Designing a minibinder for cobalamin adenosyltransferase

The target is a bacterial cobalamin adenosyltransferase.

Target sequence: MRNFGRIVGTLVAGLLVSGALGSAHALDQKPVLSVEAAEKMALACDAYARSHSWKMNIAVLDDGGGLLYFRRDPASFRGSVDISINKAWTATQFGFPSRVFGEMIVKRAEGIQYTPRLIIFPGGLPVKAGDLLIGGIGVSGATGDQDEECAKVGLEAAKDLLK

Starting binder sequence: SAAEEIESEDDDAVYPLEDLLDYVLEVKDEKTPDIVEGDPQEIAFAFLIALLKLSLKARKNGGKVTVKDAKNIPELIKEIVEEEKQ

Folding the sequences together gives this model.
């Protein structure tokens, strides 16, 4: 008699264990943006903004739109608080910079600029791990270009935590 | 252009959503008038919803969507507009 049945039995058992482990994954697995990374982004942007005498409100949201970190500059106008949060929200929902709406989309789909919470000008950037969207950063307090520049400084400072 | 390069790609080719936006906008503008009738603002909001749906699909696929998904945007706009009339 050949020992083929023992070899096949061992391989089948191994496959069943792997299959069972794969089947036990009924829940999705994803990277989650940490509050530590969010804080690092915000503090780096804030330090950069202060070196330029900009007064910035800085919001970092997770991919579900939950607020992870917020840094307020009281010298900024109160409206900048909600604007920074909504810039982050816009980038988090769509996965691209908020500037894209004003520069590429609104003139080819007029009316969407009145959508609640949607920000169509610069200052919101997606936070990504590789290509995977894990959140957004929103900055408000200076010009849109300056706000976005600050957000980019924050993302660069945290890049090793976003791997 | 990046949109012309993407148009020549296999329908199953995958890209991050941000890299497909020029192509999505071109397909929307070229094809949507052929198959959708409606108020321009209604179509614009349907497009915004379609972009959100495409972003959600990307999240479930490692941050990427197919060229086919982008090509389907006008039909998705049509479906959304038709649902809003019901």
């Amino acid at each position: 008699m050949r020992n083929f049945g023992r070899i096949v039995g061992t391989l089948v058992a191994g496959l069943l264990v792997s299959g069972a482990l794969g089947s036990a994954h009924a829940l999705d697995q994803k990277p989650v943006l940490s509050v530590e990374a969010a804080e690092k982004m915000a503090l780096a942007c804030d330090a950069y903004a202060r070196s330029h005498s900009w007064k910035m409100n800085i919001a970092v949201l997770d991919d579900g739109g939950g607020l992870l970190y917020f840094r307020r500059d009281p010298a900024s106008f109160r409206g900048s608080v909600d604007i920074s949060i909504n810039k982050a929200w816009t980038a988090t929902q769509f996965g691209f910079p908020s500037r894209v709406f004003g520069e590429m989309i609104v003139k080819r789909a007029e009316g969407i600029q009145y959508t609640p919470r949607l920000i169509i000008f610069p200052g919101g950037l997606p936070v990504k791990a590789g290509d995977l969207l894990i959140g957004g950063i929103g900055v408000s307090g200076a010009t849109g270009d300056q706000d976005e520049e600050c957000a980019k400084v924050g993302l660069e400072a945290a890049k090793d935590l976003l791997k | 252009s990046a949109a012309e390069e993407i148009e020549s790609e296999d329908d199953d080719a995958v890209y991050p959503l941000e890299d497909l936006l020029d192509y999505v906008l071109e397909v929307k503008d070229e094809k949507t008038p052929d198959i959708v009738e409606g108020d321009p603002q209604e179509i614009a909001f349907a497009f915004l919803i379609a972009l959100l749906k495409l972003s959600l699909k990307a999240r479930k696929n490692g941050g990427k969507v197919t060229v086919k998904d982008a090509k389907n945007i006008p039909e998705l706009i049509k479906e959304i507009v038709e649902e809003e009339k019901q």

Nothing here was measured in an experiment; all structures and binding effects are computational predictions.

In the binder's third helix, Leu48 rests on the target's Phe94, Phe101, Ile112 and Thr115, Leu52 touches Gln93 and Phe94, and Ser55 hydrogen-bonds to their backbone. What is the binding outcome of Leu48→Met/Leu52→Arg/Ser55→Asn?

Prediction: An improvement, making this mutant the running best. Met48 trades the target's Thr115 for Leu118, Arg52 adds a hydrogen bond to Gln93, and Asn55 bonds to the backbone of Thr92 and Gln93. Flexible methionine may suit the hydrophobic patch, and polar groups its rim, but no swap can be credited individually.

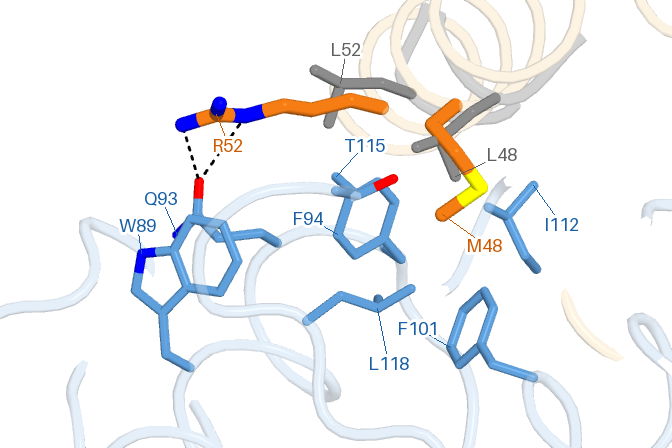
Leu48→Met/Leu52→Arg near the target's Gln93, Phe94, Phe101 and Leu118, with old side chains gray, new ones orange and target residues blue. Only one of the repeated predictions is pictured each time, with dashes for its possible hydrogen bonds; only those that persist from model to model count as bonds in the text.

Leu25, in the binder's second helix, lies against the target's Met104 and Arg108 and makes a backbone hydrogen bond to Arg108. Does Leu25→Asn damage binding?

Prediction: It does, severely. No reliable bound arrangement emerges, probably because a polar amide poorly replaces leucine against methionine and the carbon stem of arginine.

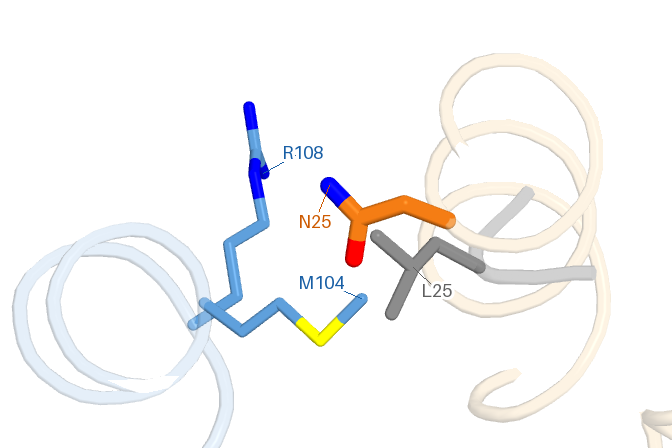
Leu25→Asn beside the target's Met104 and Arg108.

The binder's Leu21 covers the target's Phe96, Val100 and Met104, a turn away from Leu25, while the binder's Phe47 touches the target's Ala109. Does Leu21→Tyr/Leu25→Asp/Phe47→Leu strengthen the binder's hold?

Prediction: No, binding gets much weaker, and the binder's placement is uncertain. A charge on the hydrophobic patch could be enough, though the other swaps may contribute.

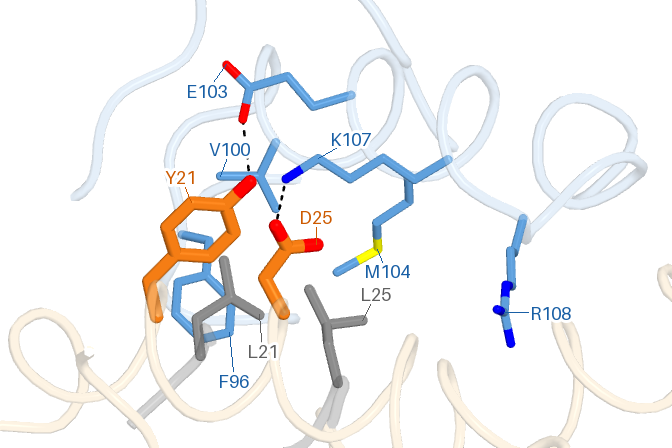
Leu21→Tyr/Leu25→Asp near the target's Phe96, Val100, Met104 and Arg108.

The binder's Leu17 meets the target's Phe96, and its loop residue Gly62 grazes the target's Asp131 and Leu132. Which binds more strongly, the running best or Leu17→Ile/Leu25→Ile/Gly62→Asp?

Prediction: The running best, by far. Ile17 touches the target's Gly95 instead of Phe96, Ile25 adds Ile105 but loses the backbone bond, and Asp62 remains marginal. Isoleucine branches close to the backbone and may fit this helix less well than leucine.

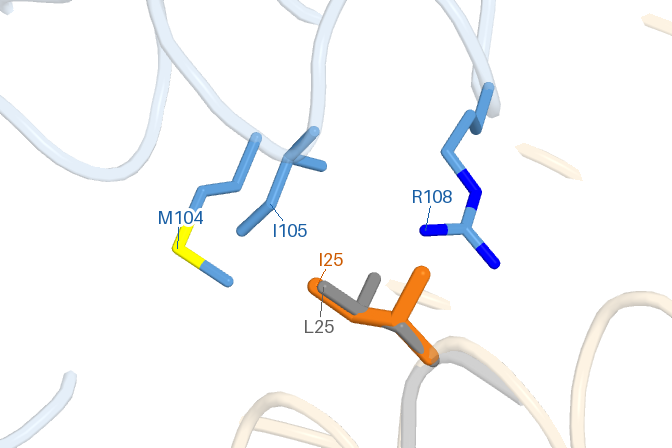
Leu25→Ile with the target's Met104, Ile105 and Arg108.

Gln41, in the binder's third helix, hydrogen-bonds to the backbone of the target's Gly111, and the binder's strand residue Lys64 forms a salt bridge with the target's Asp131. Does Gln41→Arg/Gly62→Glu/Lys64→Ile gain or lose affinity?

Prediction: It loses affinity. Arg41 shifts its hydrogen bond to the target's Tyr114, Glu62 makes little contact, and Ile64 cannot form the salt bridge. Removing that positive charge while adding a negative one near Asp131 plausibly hurts.

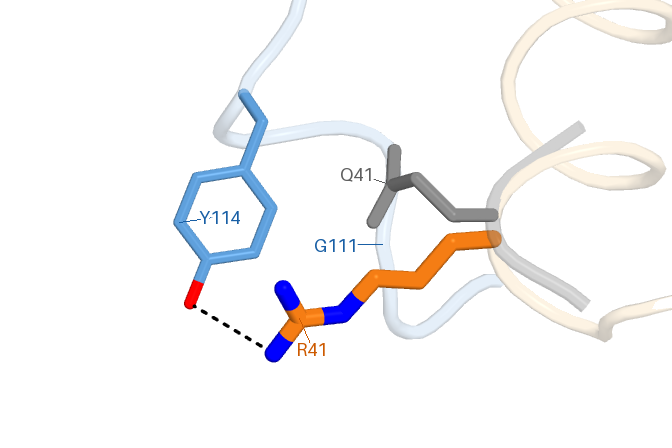
Gln41→Arg near the target's Gly111 and Tyr114.

Like Lys64, the binder's Pro16 contacts the target's Asp131, while the binder's Leu17 sits on the target's Phe96. How does Pro16→Ser/Leu17→Asp/Lys64→Asn affect binding?

Prediction: Very unfavourably, leaving no dependable model of the complex. The swaps remove both a hydrophobic partner for Phe96 and a charged partner for Asp131, and either loss could matter.

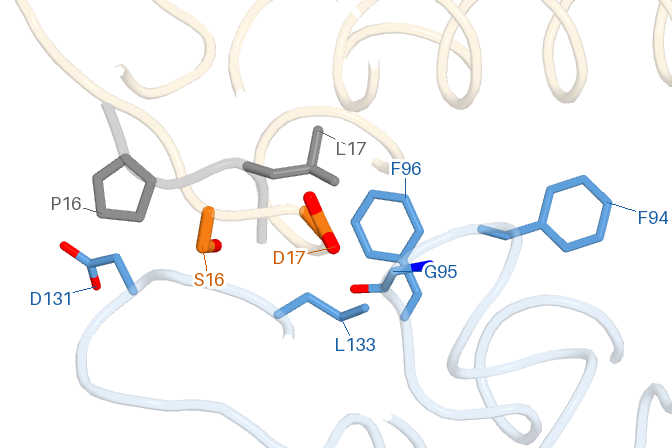
Pro16→Ser/Leu17→Asp overlaid on the earlier design's pose, near the target's Phe96 and Asp131.

The binder's Asp22 brushes the target's Arg108, Ala44 nestles against Gly111 and Ile112, and Arg52 hydrogen-bonds to Gln93. What is the binding outcome of Asp22→Ser/Ala44→His/Arg52→Met?

Prediction: A large reduction, with no convincing docked position. Histidine may be too large where alanine fitted, and methionine cannot replace arginine's hydrogen bond.

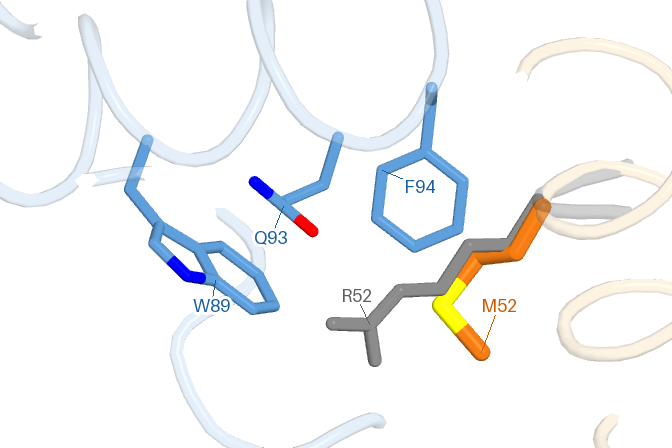
Arg52→Met overlaid on the earlier design's pose, near the target's Trp89, Gln93 and Phe94.

Phe45, in the binder's third helix, has no consistent partner, whereas Leu17 and Leu25 cover the target's Phe96 and Met104. Does Leu17→Met/Leu25→Phe/Phe45→Val damage binding?

Prediction: It does, greatly. Met17 keeps the target's Phe96, Phe25 keeps leucine's contacts and adds Ile105, and Val45 skims Ile112. The binder's Leu21 loses the target's Met104, but the contacts do not explain so large a drop.

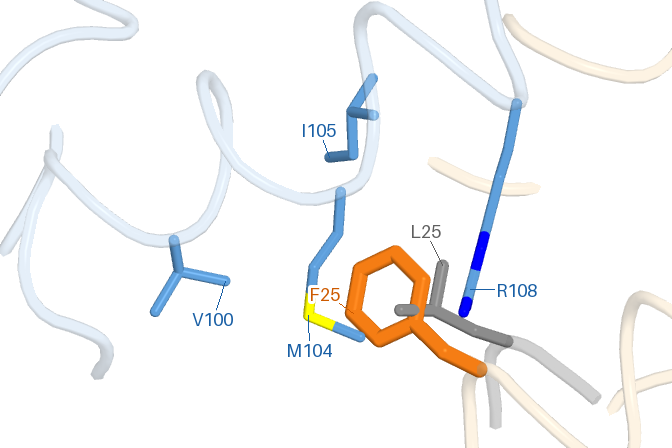
Leu25→Phe among the target's Val100, Met104, Ile105 and Arg108.

The binder's Gly62 makes only glancing contact with the target's Asp131 and Leu132. Does Gly62→Ile strengthen the binder's hold?

Prediction: No, binding gets far weaker, and no trustworthy pose is found. The loop may need glycine's small size or backbone freedom, which would also fit the losses in the mutants carrying Asp62 or Glu62.

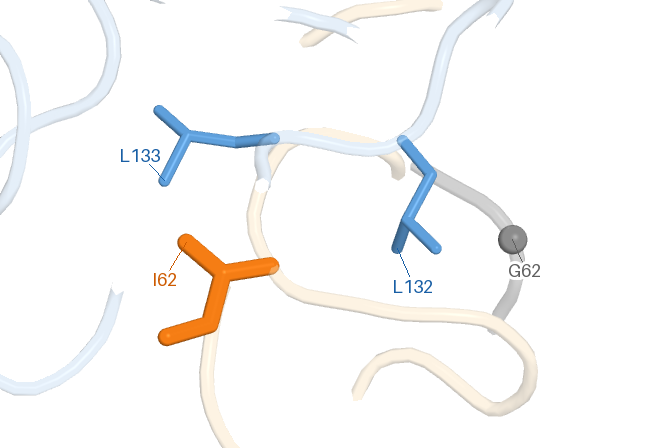
Gly62→Ile overlaid on the earlier design's pose, beside the target's Leu132 and Leu133.

The binder's Gln41 touches the target's Gly111 and bonds to its backbone. Which binds more strongly, the running best or Gln41→Asn?

Prediction: The running best. Asn41 hardly reaches Gly111 or the target's Tyr114. It offers the same amide one carbon shorter, so reach seems to matter.

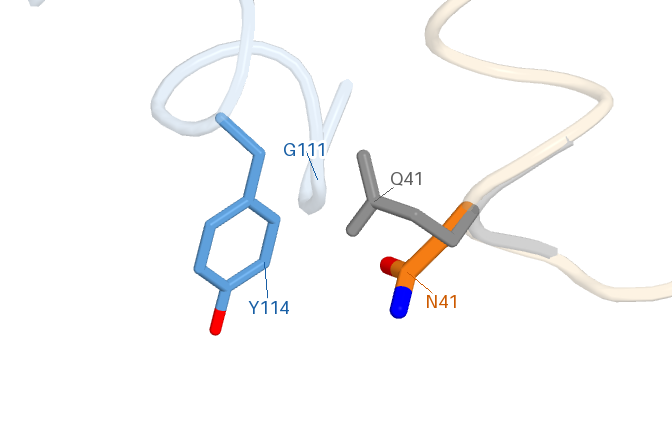
Gln41→Asn near the target's Gly111 and Tyr114.

Starting from that same contact with the target's Gly111, does Gln41→His gain or lose affinity?

Prediction: It loses a great deal. His41 leans on the target's Tyr114 without bonding to Gly111, and the binder's Phe47 leaves the target's Ala109. A rigid ring may fit worse here than a long, flexible chain.

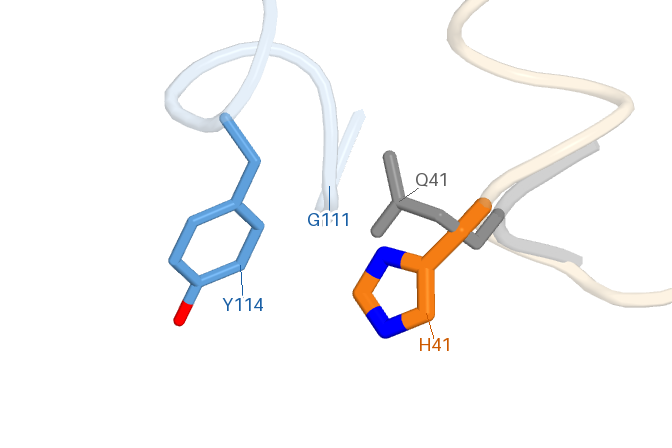
Gln41→His near the target's Gly111 and Tyr114.

The binder's Arg59 bonds to the backbone of the target's Asp63 and touches Leu133. The binder's Leu51 and Gly63 lie just within reach of the target's Phe94 and Asp131, respectively. How does Leu51→Met/Arg59→Val/Gly63→Phe affect binding?

Prediction: Very unfavourably, and the binding position is unresolved. Valine cannot supply arginine's side-chain hydrogen bond, and phenylalanine may distort the loop, though neither effect is isolated.

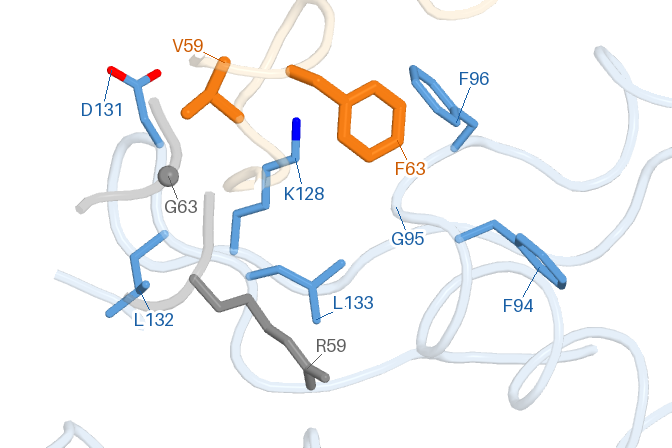
Arg59→Val/Gly63→Phe overlaid on the earlier design's pose, near the target's Asp131, Leu132 and Leu133.

The binder's Asp29 forms a salt bridge with the target's Arg108, and Met48 spans Phe94, Phe101, Ile112 and Leu118. The binder's Phe45 lacks a steady contact. What is the binding outcome of Asp29→Glu/Phe45→Leu/Met48→Leu?

Prediction: A reduction. Glu29 keeps the bridge and Leu45 finds no partner, while Leu48 loses the target's Phe101 and Leu118. The binder's Leu25 also loses its backbone bond. Poorer filling of the hydrophobic patch is one likely cause.

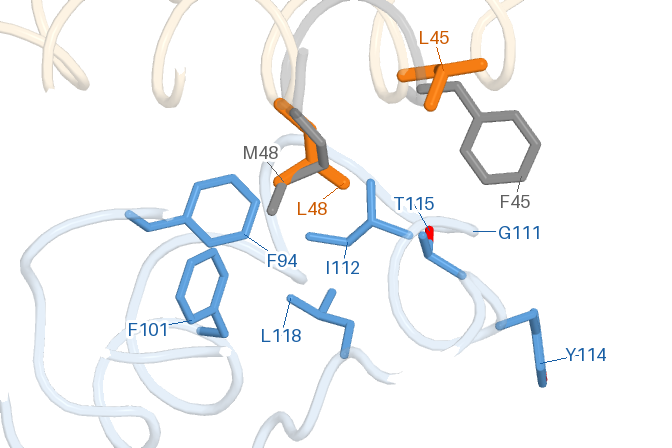
Phe45→Leu/Met48→Leu near the target's Phe94, Phe101, Ile112 and Leu118.

The binder's Phe45 still has no regular contact with the target. Does Phe45→Gln damage binding?

Prediction: It doesn't; binding improves, and this mutant becomes the running best. Gln45 hydrogen-bonds to the target's Thr115 and the backbone of Gly111. Its amide apparently satisfies polar groups that phenylalanine, valine and leucine cannot.

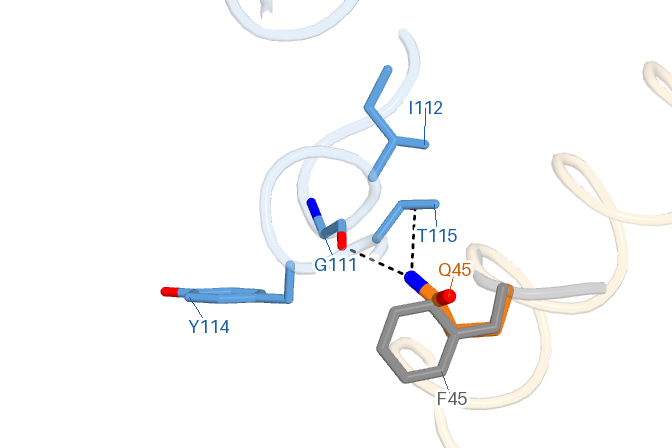
Phe45→Gln near the target's Gly111, Tyr114 and Thr115.

The binder's Lys28 bonds to the backbone of the target's Arg108, and Gln41 now rests on Tyr114. The binder's Val24 makes no steady contact. Does Val24→Ile/Lys28→Phe/Gln41→Lys strengthen the binder's hold?

Prediction: Yes, and all three swaps join the running best. Phe28 lies against the target's Arg108 and Ala109, Lys41 stays on Tyr114, and Ile24 remains uninvolved. The new ring's packing may outweigh the lost hydrogen bond, but the credit cannot be divided.

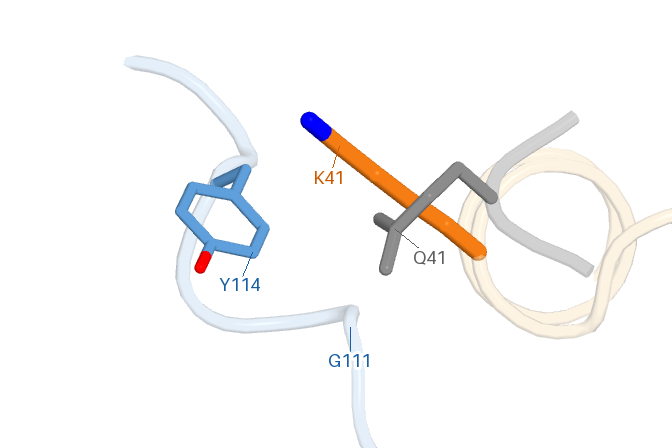
Gln41→Lys near the target's Gly111 and Tyr114.

The binder's Phe47 sits against the target's Ala109. Which binds more strongly, the running best or Phe47→Trp?

Prediction: The running best. Trp47 holds no steady contact, and the binder's Leu25 and Asp29 both slip off the target's Arg108. The larger ring may nudge the neighbouring helix out of position.

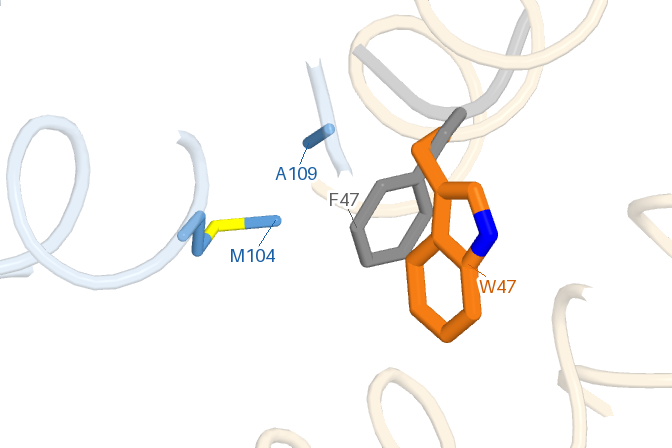
Phe47→Trp near the target's Met104 and Ala109.

The binder's Leu17 touches the target's Phe96, Leu25 covers Met104 and Arg108, and Ala44 meets Ala109 and Gly111. Does Leu17→Ala/Leu25→Trp/Ala44→Trp gain or lose affinity?

Prediction: It loses heavily. Ala17 scarcely reaches the target's Phe96, Trp25 exchanges Arg108 for Lys107, and Trp44 keeps alanine's partners. The binder's Phe28 and Asp29 also leave the target's Arg108, suggesting that the added bulk displaces the second helix.

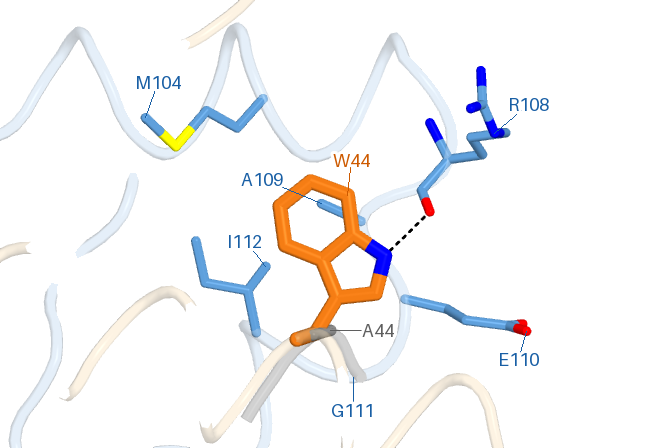
Ala44→Trp near the target's Arg108, Ala109 and Gly111.

The best design overall carries Val24→Ile/Lys28→Phe/Gln41→Lys/Phe45→Gln/Leu48→Met/Leu52→Arg/Ser55→Asn. It has a confidently modelled interface and is predicted to bind far better than the starting binder.

Final binder sequence: SAAEEIESEDDDAVYPLEDLLDYILEVFDEKTPDIVEGDPKEIAQAFMIALRKLNLKARKNGGKVTVKDAKNIPELIKEIVEEEKQ

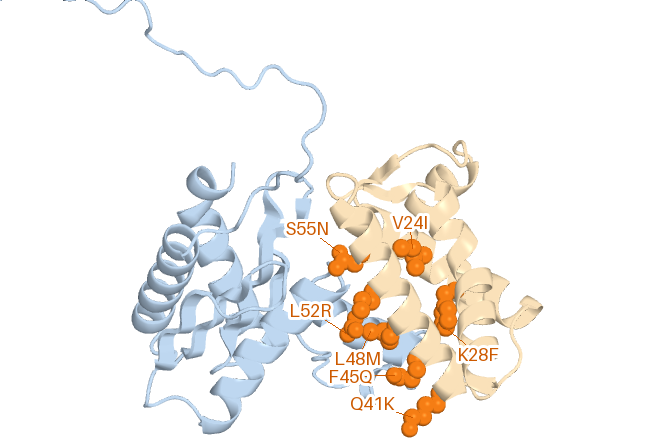
The final complex, with the target pale blue, the binder pale orange and side chains that differ from the start as orange spheres.

The predictions favour a closely fitted hydrophobic centre: leucines at binder positions 17, 21 and 25 along the target's Phe96, Val100 and Met104, methionine at 48 among Phe94, Phe101, Ile112 and Leu118, and phenylalanines at 28 and 47 beside Ala109.

Around that centre, they favour polar side chains with enough reach. The binder's Gln45, the only swap to help on its own, bonds to the target's Gly111 and Thr115. The binder's Asn55 and Arg59 engage target backbone, while Lys41, Arg52 and Lys64 meet the target's Tyr114, Phe94 and Asp131, respectively.

They disfavour asparagine at binder position 25, asparagine or histidine at 41, tryptophan at 47 and isoleucine at 62. Evidence from combined swaps, which is less direct, also argues for keeping Leu25 over other hydrophobic residues, keeping position 44 small, and preserving the loop glycines and the Lys64 salt bridge.